Researcher: The target is a response regulator from Aeromonas: MFDSLNIIRCFIWGSPMSFKIILADDHPLILTGIRSLIAHNQPGCEVVAEAHQVSELLNTLQQHSCDLLITDFSMPGDERSDGLTMIQQLKRDYPTLPILVLTQIHNAGILQSLLQLGVSGILLKKSGDQ

The starting antibody Fv, numbered sequentially along each chain, is: VH: QVQLQESGPGLVKPSETLSLTCTVSGFSLSNFYHHWVRQAPGKGLEWLGVIDHHGNAAYNTPFTSRLTISVDTSKNQFSLKLSSVTAADTAVYYCARDPQRTLDHWGQGTLVTVSS VL: EIVLTQSPDFQSVTPKEKVTITCRASQSVGLHLHWYQQKPDQSPKLLIKHAYILHSGIPSRFSGSGSGTDFTLTINSLEAEDAATYYCQQSRQLPLTFGQGTKLEIK

Backbone model:
């Protein structure tokens, strides 16, 4: 659905300062892959922290500046395990924070629910994703 | 626990350079954006600029030729230098921390008077 | 640059009453509008972030509302300790700007 994470440029705060990104996913290879894609394709962006579960993400958001959150759809600690509870809480507590959701699964009902919650975008995790 | 504290000379002569340092504790300076804000006596708040831990800075337009903000992460400090000062630069100077485009913690402020 | 205009500049109020302060932006700031309290000889203190989110440790008598260009700070039952100057601030774009301030005094 997205090529080379170019959607990130839509959220850059037009200034000389580095753009701070938090990544959240419980899969280490996904985190490494996204970090590498950002490092190679998005000069001026910096991954400042990673989180692997819901409680860790919430604490990380309090301890680090964040201009964009890129998060997996589902992580340990989400009450429903389908990601909607976590995303709803994030939008309630961080209403101005752009959120990009990573997913490998196309479920039209879940995707529609994410859009209704006001996420900034949805990124597909493709086989061989860079 | 989270603290920011301004330090520097309280009196500066006209045409000289105002120099202030903000020392932080209770958090890592590298994890936040950091700002300088000033307030002339009896007046409102005026934003001066912001810096990240790499030393990249942005300044309010009237100050771009006179203002330098710098950072020293090894000392948990960031600093302000304002050159060619006049009486109009007399103000309380505040440093502040920025986690989510808000200034959630401020220093106590330091009055700098520009006078012969 | 985004200009923020507060109203009123000054208000003398009776304890226990409801107080409202408004902030109008010269262009839309979405929800990127924040409120600070400053008591005499003190630094500003964050009260409300992102238009309506109460900052940690701030009493629930404070609330915020609005989006876009028109915002309101409300104190639902004024206490004597609330005598201060209140500022709105936008973070939609640089330069960051503040409103001119609203001074509240107790009758």
């Amino acid at each position: 659905m997205f090529d080379s994470l170019n959607i990130i440029r839509c959220f850059i705060w037009g200034s000389p300062m580095s753009f701070k990104i938090i990544l959240a996913d419980d899969h280490p290879l996904i985190l490494t892959g996204i970090r590498s894609l950002i490092a190679h394709n998005q000069p001026g962006c910096e991954v400042v922290a990673e989180a692997h579960q819901v409680s860790e993400l919430l604490n990380t958001l309090q301890q680090h500046s964040c201009d964009l959150l890129i998060t997996d759809f589902s992580m340990p600690g989400d009450e429903r395990s389908d990601g909607l509870t976590m995303i709803q809480q994030l939008k309630r507590d961080y209403p101005t924070l752009p959120i990009l959701v990573l997913t490998q699964i196309h479920n039209a009902g879940i995707l529609q629910s994410l859009l209704q919650l006001g996420v900034s975008g949805i990124l597909l995790k493709k086989s061989g994703d860079q | 626990q989270v603290q920011l504290q301004e330090s520097g000379p309280g009196l500066v002569k006209p045409s000289e350079t105002l120099s202030l340092t903000c020392t932080v504790s209770g958090f890592s300076l590298s994890n936040f954006y950091h700002h300088w804000v000033r307030q002339a006596p009896g007046k409102g708040l005026e934003w001066l600029g912001v810096i990240d831990h790499h030393g990249n800075a942005a300044y309010n337009t009237p100050f771009t030729s006179r203002l330098t903000i710098s950072v020293d992460t090894s000392k948990n400090q960031f600093s302000l230098k304002l050159s060619s000062v006049t009486a109009a630069d007399t103000a309380v100077y505040y440093c502040a921390r920025d986690p989510q485009r808000t200034l959630d913690h401020w220093g106590q402020g330091t009055l700098v008077t520009v006078s012969s | 640059e985004i200009v923020l205009t507060q109203s009123p500049d000054f208000q003398s109020v009776t304890p226990k009453e409801k107080v409202t302060i408004t902030c109008r932006a010269s262009q839309s700031v979405g929800l990127h509008l924040h409120w600070y309290q400053q008591k005499p000889d003190q630094s500003p203190k964050l009260l409300i972030k992102h238009a309506y989110i109460l900052h940690s440790g701030i009493p629930s008598r404070f609330s915020g509302s609005g989006s876009g260009t028109d915002f309101t700070l409300t104190i639902n039952s004024l206490e004597a300790e609330d005598a201060a100057t209140y500022y709105c601030q936008q973070s939609r774009q640089l330069p960051l700007t503040f409103g001119q301030g609203t001074k509240l005094e107790i009758k």

Modeller: All structures and binding changes here are computational predictions, not observations.

Researcher: Heavy Y33 in CDR-H1 touches target M17 and K20 and hydrogen-bonds to S18, S65 and D67, while heavy A58 in CDR-H2 grazes target P16. What is the expected outcome of Y to F at position 33 with A to I at position 58?

Modeller: Probably diminished binding, so the start remains the running best. Heavy I58 rests against target P16 and M17, but heavy F33 makes none of those hydrogen bonds. The missing hydroxyl may matter, though neither mutation is tested alone.

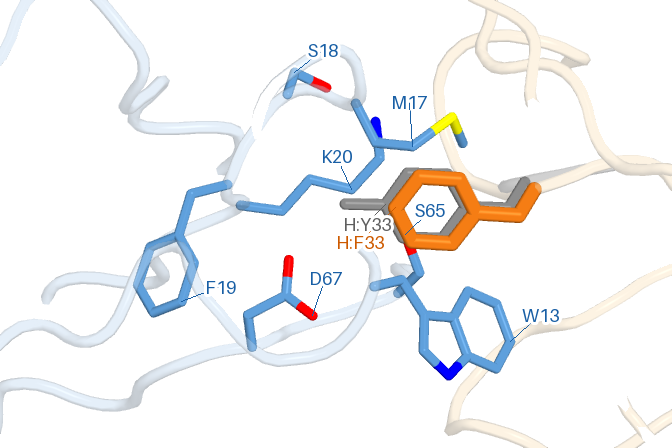
Y to F at heavy position 33 near target M17, S18, K20 and D67, with the old side chain gray, the new orange and the target blue. Only one of the repeated predictions is pictured each time, with dashes for its possible hydrogen bonds; the text counts only contacts that most of the models share.

Researcher: Heavy H54 in CDR-H2 packs against and hydrogen-bonds to target E46. True or false: H to N at position 54 weakens binding.

Modeller: False; predicted binding is about the same, and the running best stands. Asparagine keeps the hydrogen bond, suggesting the ring is dispensable.

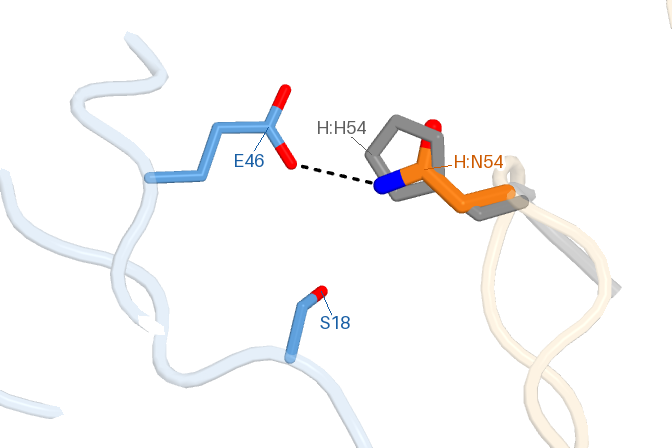
H to N at heavy position 54, beside target S18 and E46.

Researcher: Heavy I51 in CDR-H2 only brushes target M17. Is I to V at position 51 an upgrade?

Modeller: No, more of a predicted sidegrade, and it is not kept. Valine's contact is equally marginal, so the lost methyl probably matters little.

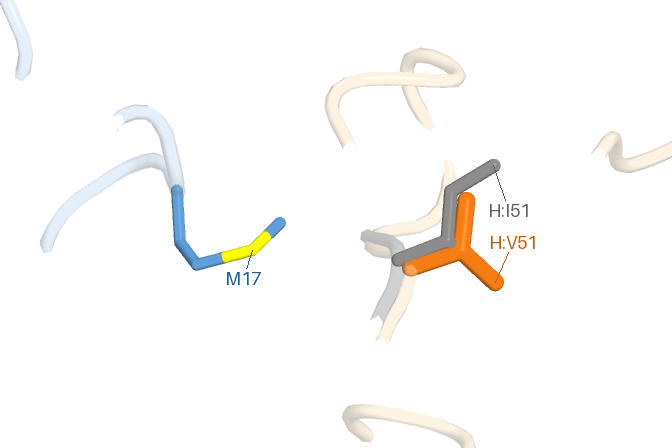
I to V at heavy position 51, near target M17.

Researcher: Light R92 in CDR-L3 hardly reaches target W13. Could R to I at position 92 cost some grip?

Modeller: No, the modelled grip stays about as before, and arginine remains. Isoleucine also just skims target W13, apparently adding little.

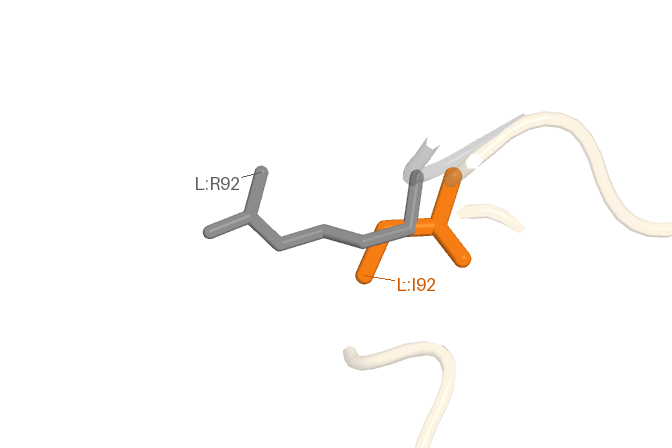
R to I at light position 92, with no target residue close enough to draw.

Researcher: Heavy L29 in CDR-H1 has no lasting target contact, and heavy D52 in CDR-H2 hydrogen-bonds to target S18. Which direction does binding move with L to I at position 29 and D to E at position 52?

Modeller: Upward in the prediction, making this design the running best. Heavy I29 makes no stable contact either. Heavy E52 trades the bonds to target S18 for packing against M17 and K20 and a salt bridge to K20, despite nearing the negative E46. Glutamate's longer reach may help, but the two mutations' effects cannot be separated.

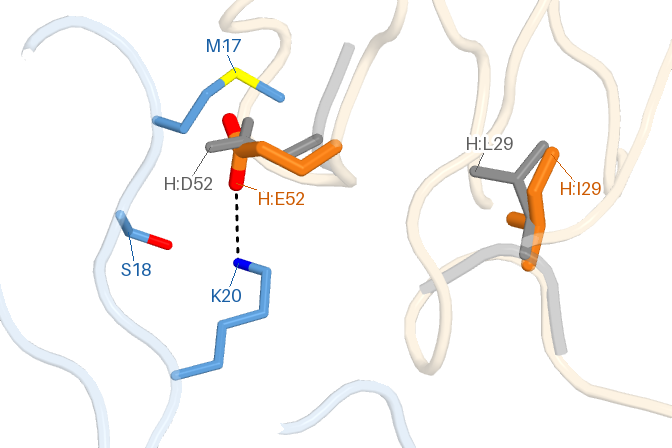
D to E at heavy position 52 and L to I at heavy position 29, with target M17, S18 and K20.

Researcher: Light I53 in CDR-L2 leans on target P95. How does I to V at position 53 fare against the running best?

Modeller: It is predicted to fare better and is carried forward. Valine leans on the same proline, so the contacts do not explain the gain.

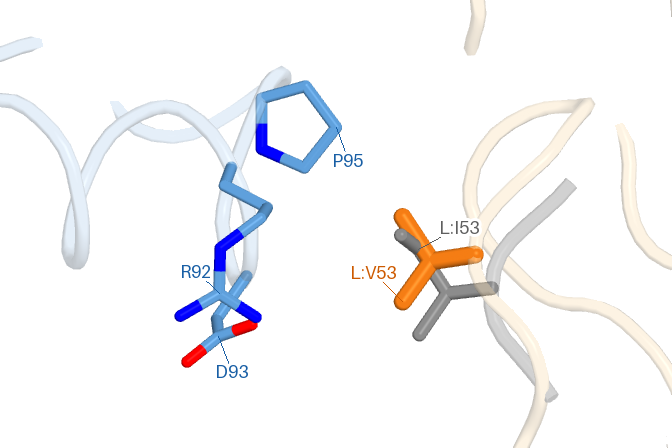
I to V at light position 53, near target R92, D93 and P95.

Researcher: Heavy N31 in CDR-H1 touches target H64 and hydrogen-bonds to the Q63 and S65 backbones. Heavy R101 in CDR-H3 touches target W13 and salt-bridges D67. What is expected from N to K at position 31 with R to P at position 101?

Modeller: Probably greatly diminished binding, so both are dropped. Heavy K31 loses the bond to target Q63, heavy P101 disengages, and neighbouring heavy Q100 loses target L61, H64 and Y94. Proline removes a charge and may distort the loop, although either mutation could contribute.

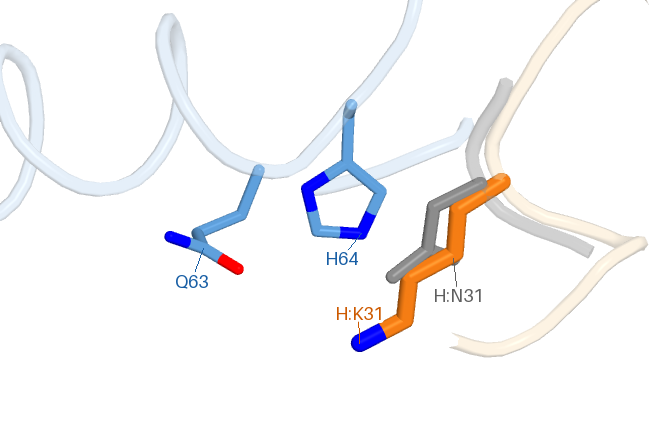
N to K at heavy position 31, beside target Q63 and H64.

Researcher: Light V53 touches target P95, and the backbone of light S91 in CDR-L3 hydrogen-bonds to target W13. True or false: V to N at position 53 with S to Y at position 91 weakens binding.

Modeller: False; it is predicted to bind about as well, and neither is kept. Light N53 hydrogen-bonds to the target R92 and D93 backbones. Light Y91 gains packing and a hydrogen bond at target T96 while light H50 loses both, so gains and losses may cancel.

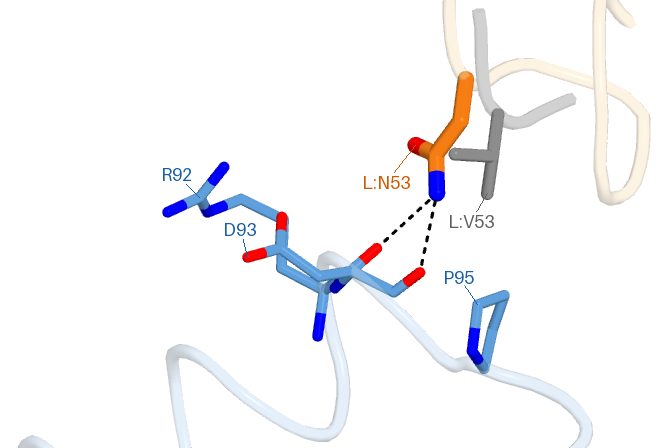
V to N at light position 53, near target R92, D93 and P95.

Researcher: Heavy Y33 now touches target W13, M17 and K20 and hydrogen-bonds to S65 and D67. Is Y to R at position 33 an upgrade?

Modeller: Yes, a predicted upgrade, and the new running best. Arginine still lies against target W13 and K20, but salt-bridges D67 and hydrogen-bonds to the S18 backbone. Its positive charge probably suits that aspartate better than a neutral hydroxyl does.

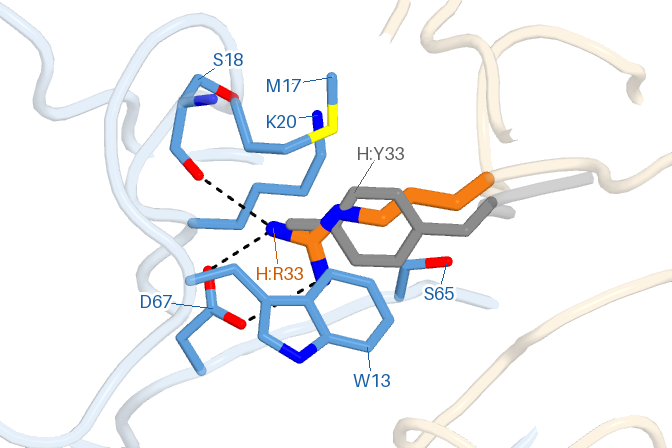
Y to R at heavy position 33, among target W13, S18, K20 and D67.

Researcher: Heavy R101 lies against target I12 and W13 and pairs with D67. Could R to I at position 101 cost some grip?

Modeller: Yes, the computed grip loosens, so arginine stays. Isoleucine preserves the packing but not the salt bridge, suggesting that hydrophobic contact cannot replace the charge.

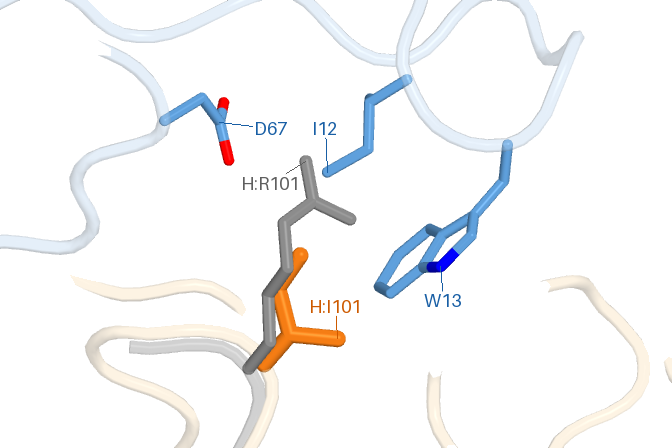
R to I at heavy position 101, with target I12, W13 and D67.

Researcher: Heavy F32 in CDR-H1 rests on target Q63 and H64, while heavy R33 engages target W13, S18, K20, S65 and D67. Which way does binding move with F to H at position 32 and R to G at position 33?

Modeller: Sharply downward in the prediction, so neither is kept. Heavy H32 hydrogen-bonds to the target Q63 backbone but leaves H64, and heavy G33 merely grazes target S65. Losing arginine's network is a plausible cause, though this design does not isolate it.

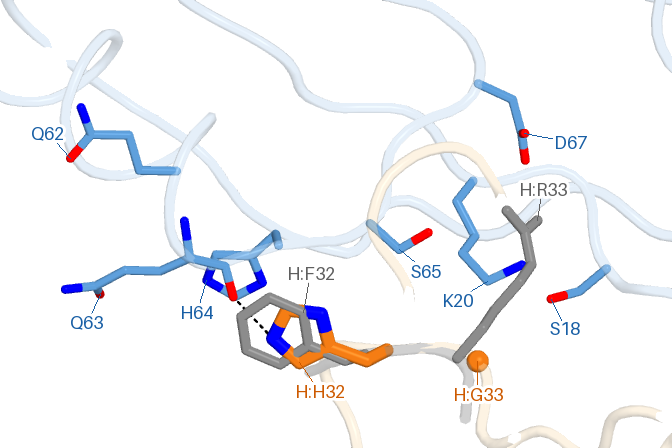
F to H at heavy position 32 and R to G at heavy position 33, near target S18, Q63, H64, S65 and D67.

Researcher: How does F to I at heavy position 32 fare, replacing the ring that meets target Q63 and H64?

Modeller: It is predicted to fare worse, and phenylalanine stays. Isoleucine touches both residues, but heavy R33 loses target W13 and heavy H53 loses its bond to target E46. A flat ring may seat these loops better than a branched side chain.

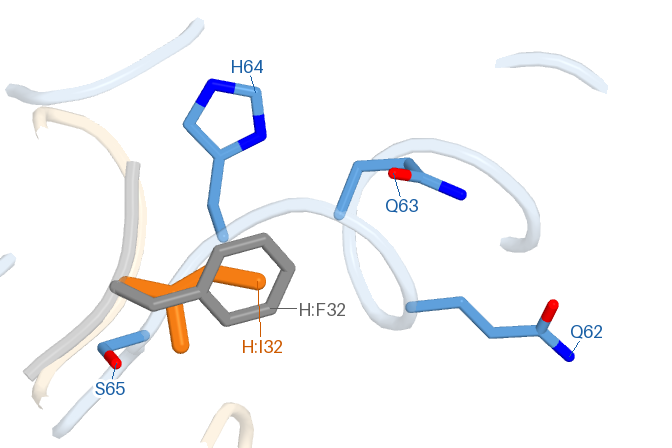
F to I at heavy position 32, beside target Q63 and H64.

Researcher: Heavy R33 salt-bridges target D67, and light Y52 in CDR-L2 touches target P95. What is the expected outcome of R to Y at heavy position 33 with Y to L at light position 52?

Modeller: Probably diminished binding, leaving the running best unchanged. The salt bridge reverts to a hydrogen bond, and light L52 loses target P95. The earlier comparison at heavy position 33 suggests tyrosine contributes to the loss; leucine's share is unknown.

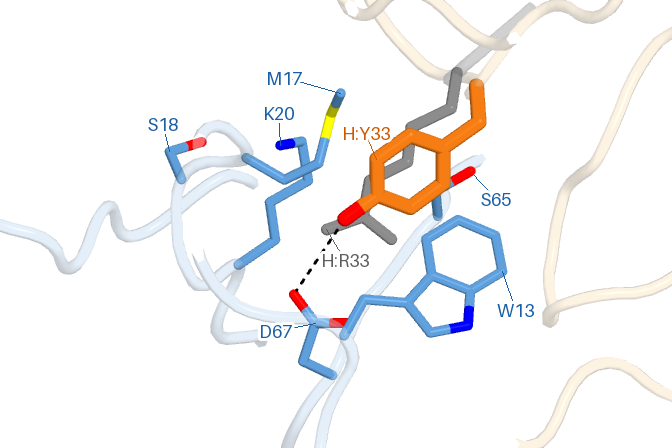
R to Y at heavy position 33, among target W13, M17, K20 and D67.

Researcher: Heavy E52 now touches target M17, S18 and K20, hydrogen-bonding to the S18 side chain and backbone. True or false: E to M at position 52 weakens binding.

Modeller: True, it is predicted to bind far less well, so glutamate stays. Methionine still touches target M17 and S18 without those bonds, and heavy R33 also loses its bond to target S18. The carboxylate probably organizes this polar network.

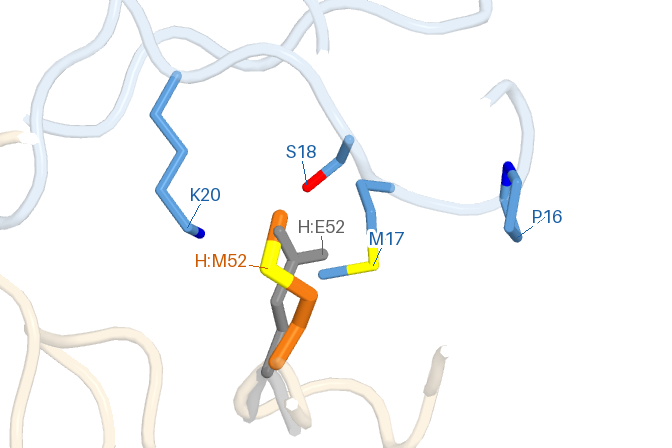
E to M at heavy position 52, near target M17, S18 and K20.

Researcher: Heavy R97 in CDR-H3 scarcely reaches target Q62. Is R to N at position 97 an upgrade?

Modeller: No, a predicted downgrade, and it is dropped. Asparagine makes no lasting contact, and heavy R33 loses target W13 and S18. Heavy R97 may therefore act indirectly, by supporting the loops.

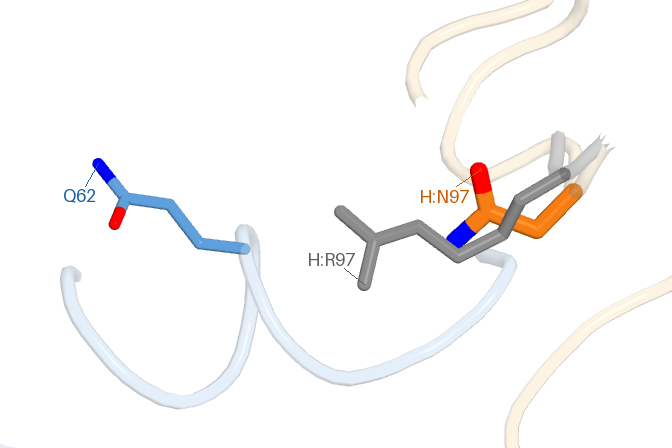
R to N at heavy position 97, near target Q62.

Researcher: Heavy F32 sits against target Q63 and H64. Could F to Q at position 32 cost some grip?

Modeller: Yes, the modelled grip loosens, so phenylalanine remains. Glutamine hydrogen-bonds to the target Q63 backbone but gives up the packing, which is apparently worth more.

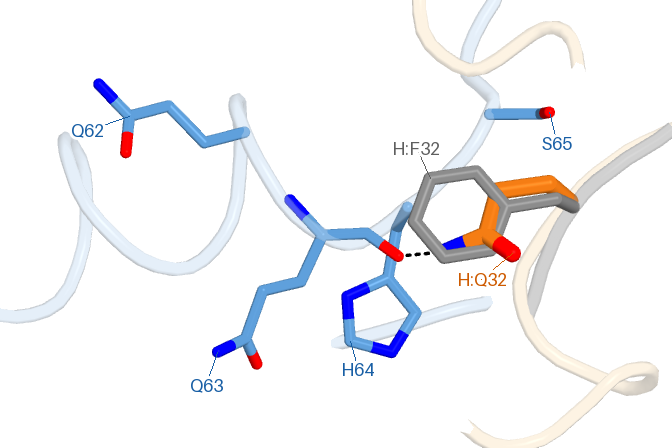
F to Q at heavy position 32, beside target Q63 and H64.

Researcher: Heavy A58 now nestles against target P16. Which direction does binding move with A to W at position 58?

Modeller: Downward in the prediction, so alanine stays. Tryptophan still touches target P16, but heavy E52 loses its hold on target S18. The extra bulk probably shifts CDR-H2.

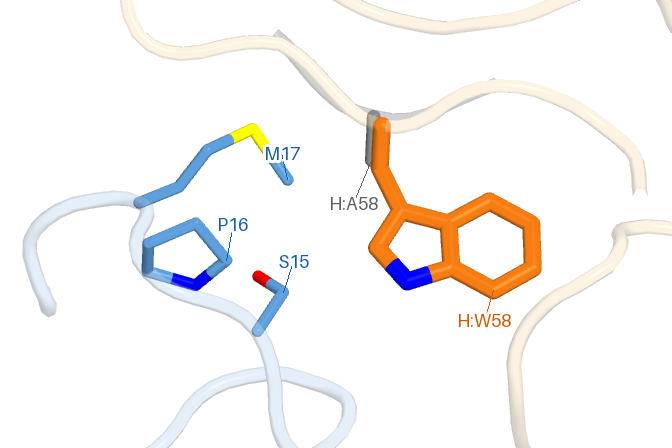
A to W at heavy position 58, near target S15, P16 and M17.

Researcher: Which design is best overall?

Modeller: The one combining L to I at heavy position 29, Y to R at heavy position 33, D to E at heavy position 52 and I to V at light position 53. It is predicted to bind far better than the start, with a confidently modelled interface.

Its sequence is: VH: QVQLQESGPGLVKPSETLSLTCTVSGFSISNFRHHWVRQAPGKGLEWLGVIEHHGNAAYNTPFTSRLTISVDTSKNQFSLKLSSVTAADTAVYYCARDPQRTLDHWGQGTLVTVSS VL: EIVLTQSPDFQSVTPKEKVTITCRASQSVGLHLHWYQQKPDQSPKLLIKHAYVLHSGIPSRFSGSGSGTDFTLTINSLEAEDAATYYCQQSRQLPLTFGQGTKLEIK

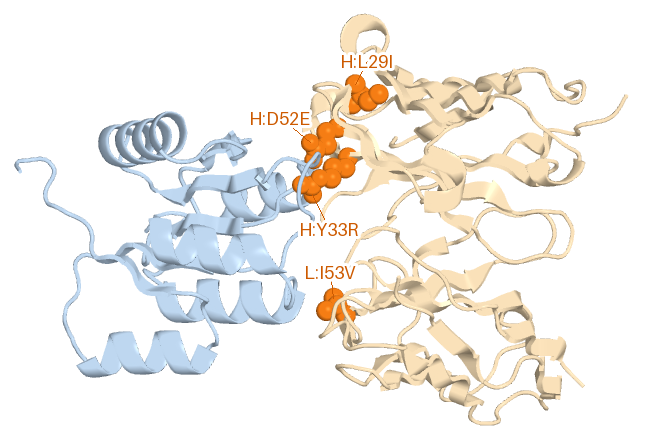
The whole final complex, with the target pale blue, the binder pale orange and side chains that differ from the start as orange spheres.

Researcher: What does this target want from a binder?

Modeller: The predictions favor arginines at heavy positions 33 and 101, both pairing with target D67 and packing against W13. They favor glutamate at heavy position 52, beside target S18 and K20, and phenylalanine at heavy position 32, against target Q63 and H64. At target P95, they prefer valine to isoleucine at light position 53, with light Y52 alongside.

Heavy positions 51 and 54 and light position 92 appear to tolerate the mutations tried. The predictions argue against removing the central charges, exchanging the heavy F32 ring for a branched or polar side chain, adding bulk at heavy position 58, or treating heavy R97 as dispensable because it makes so little contact.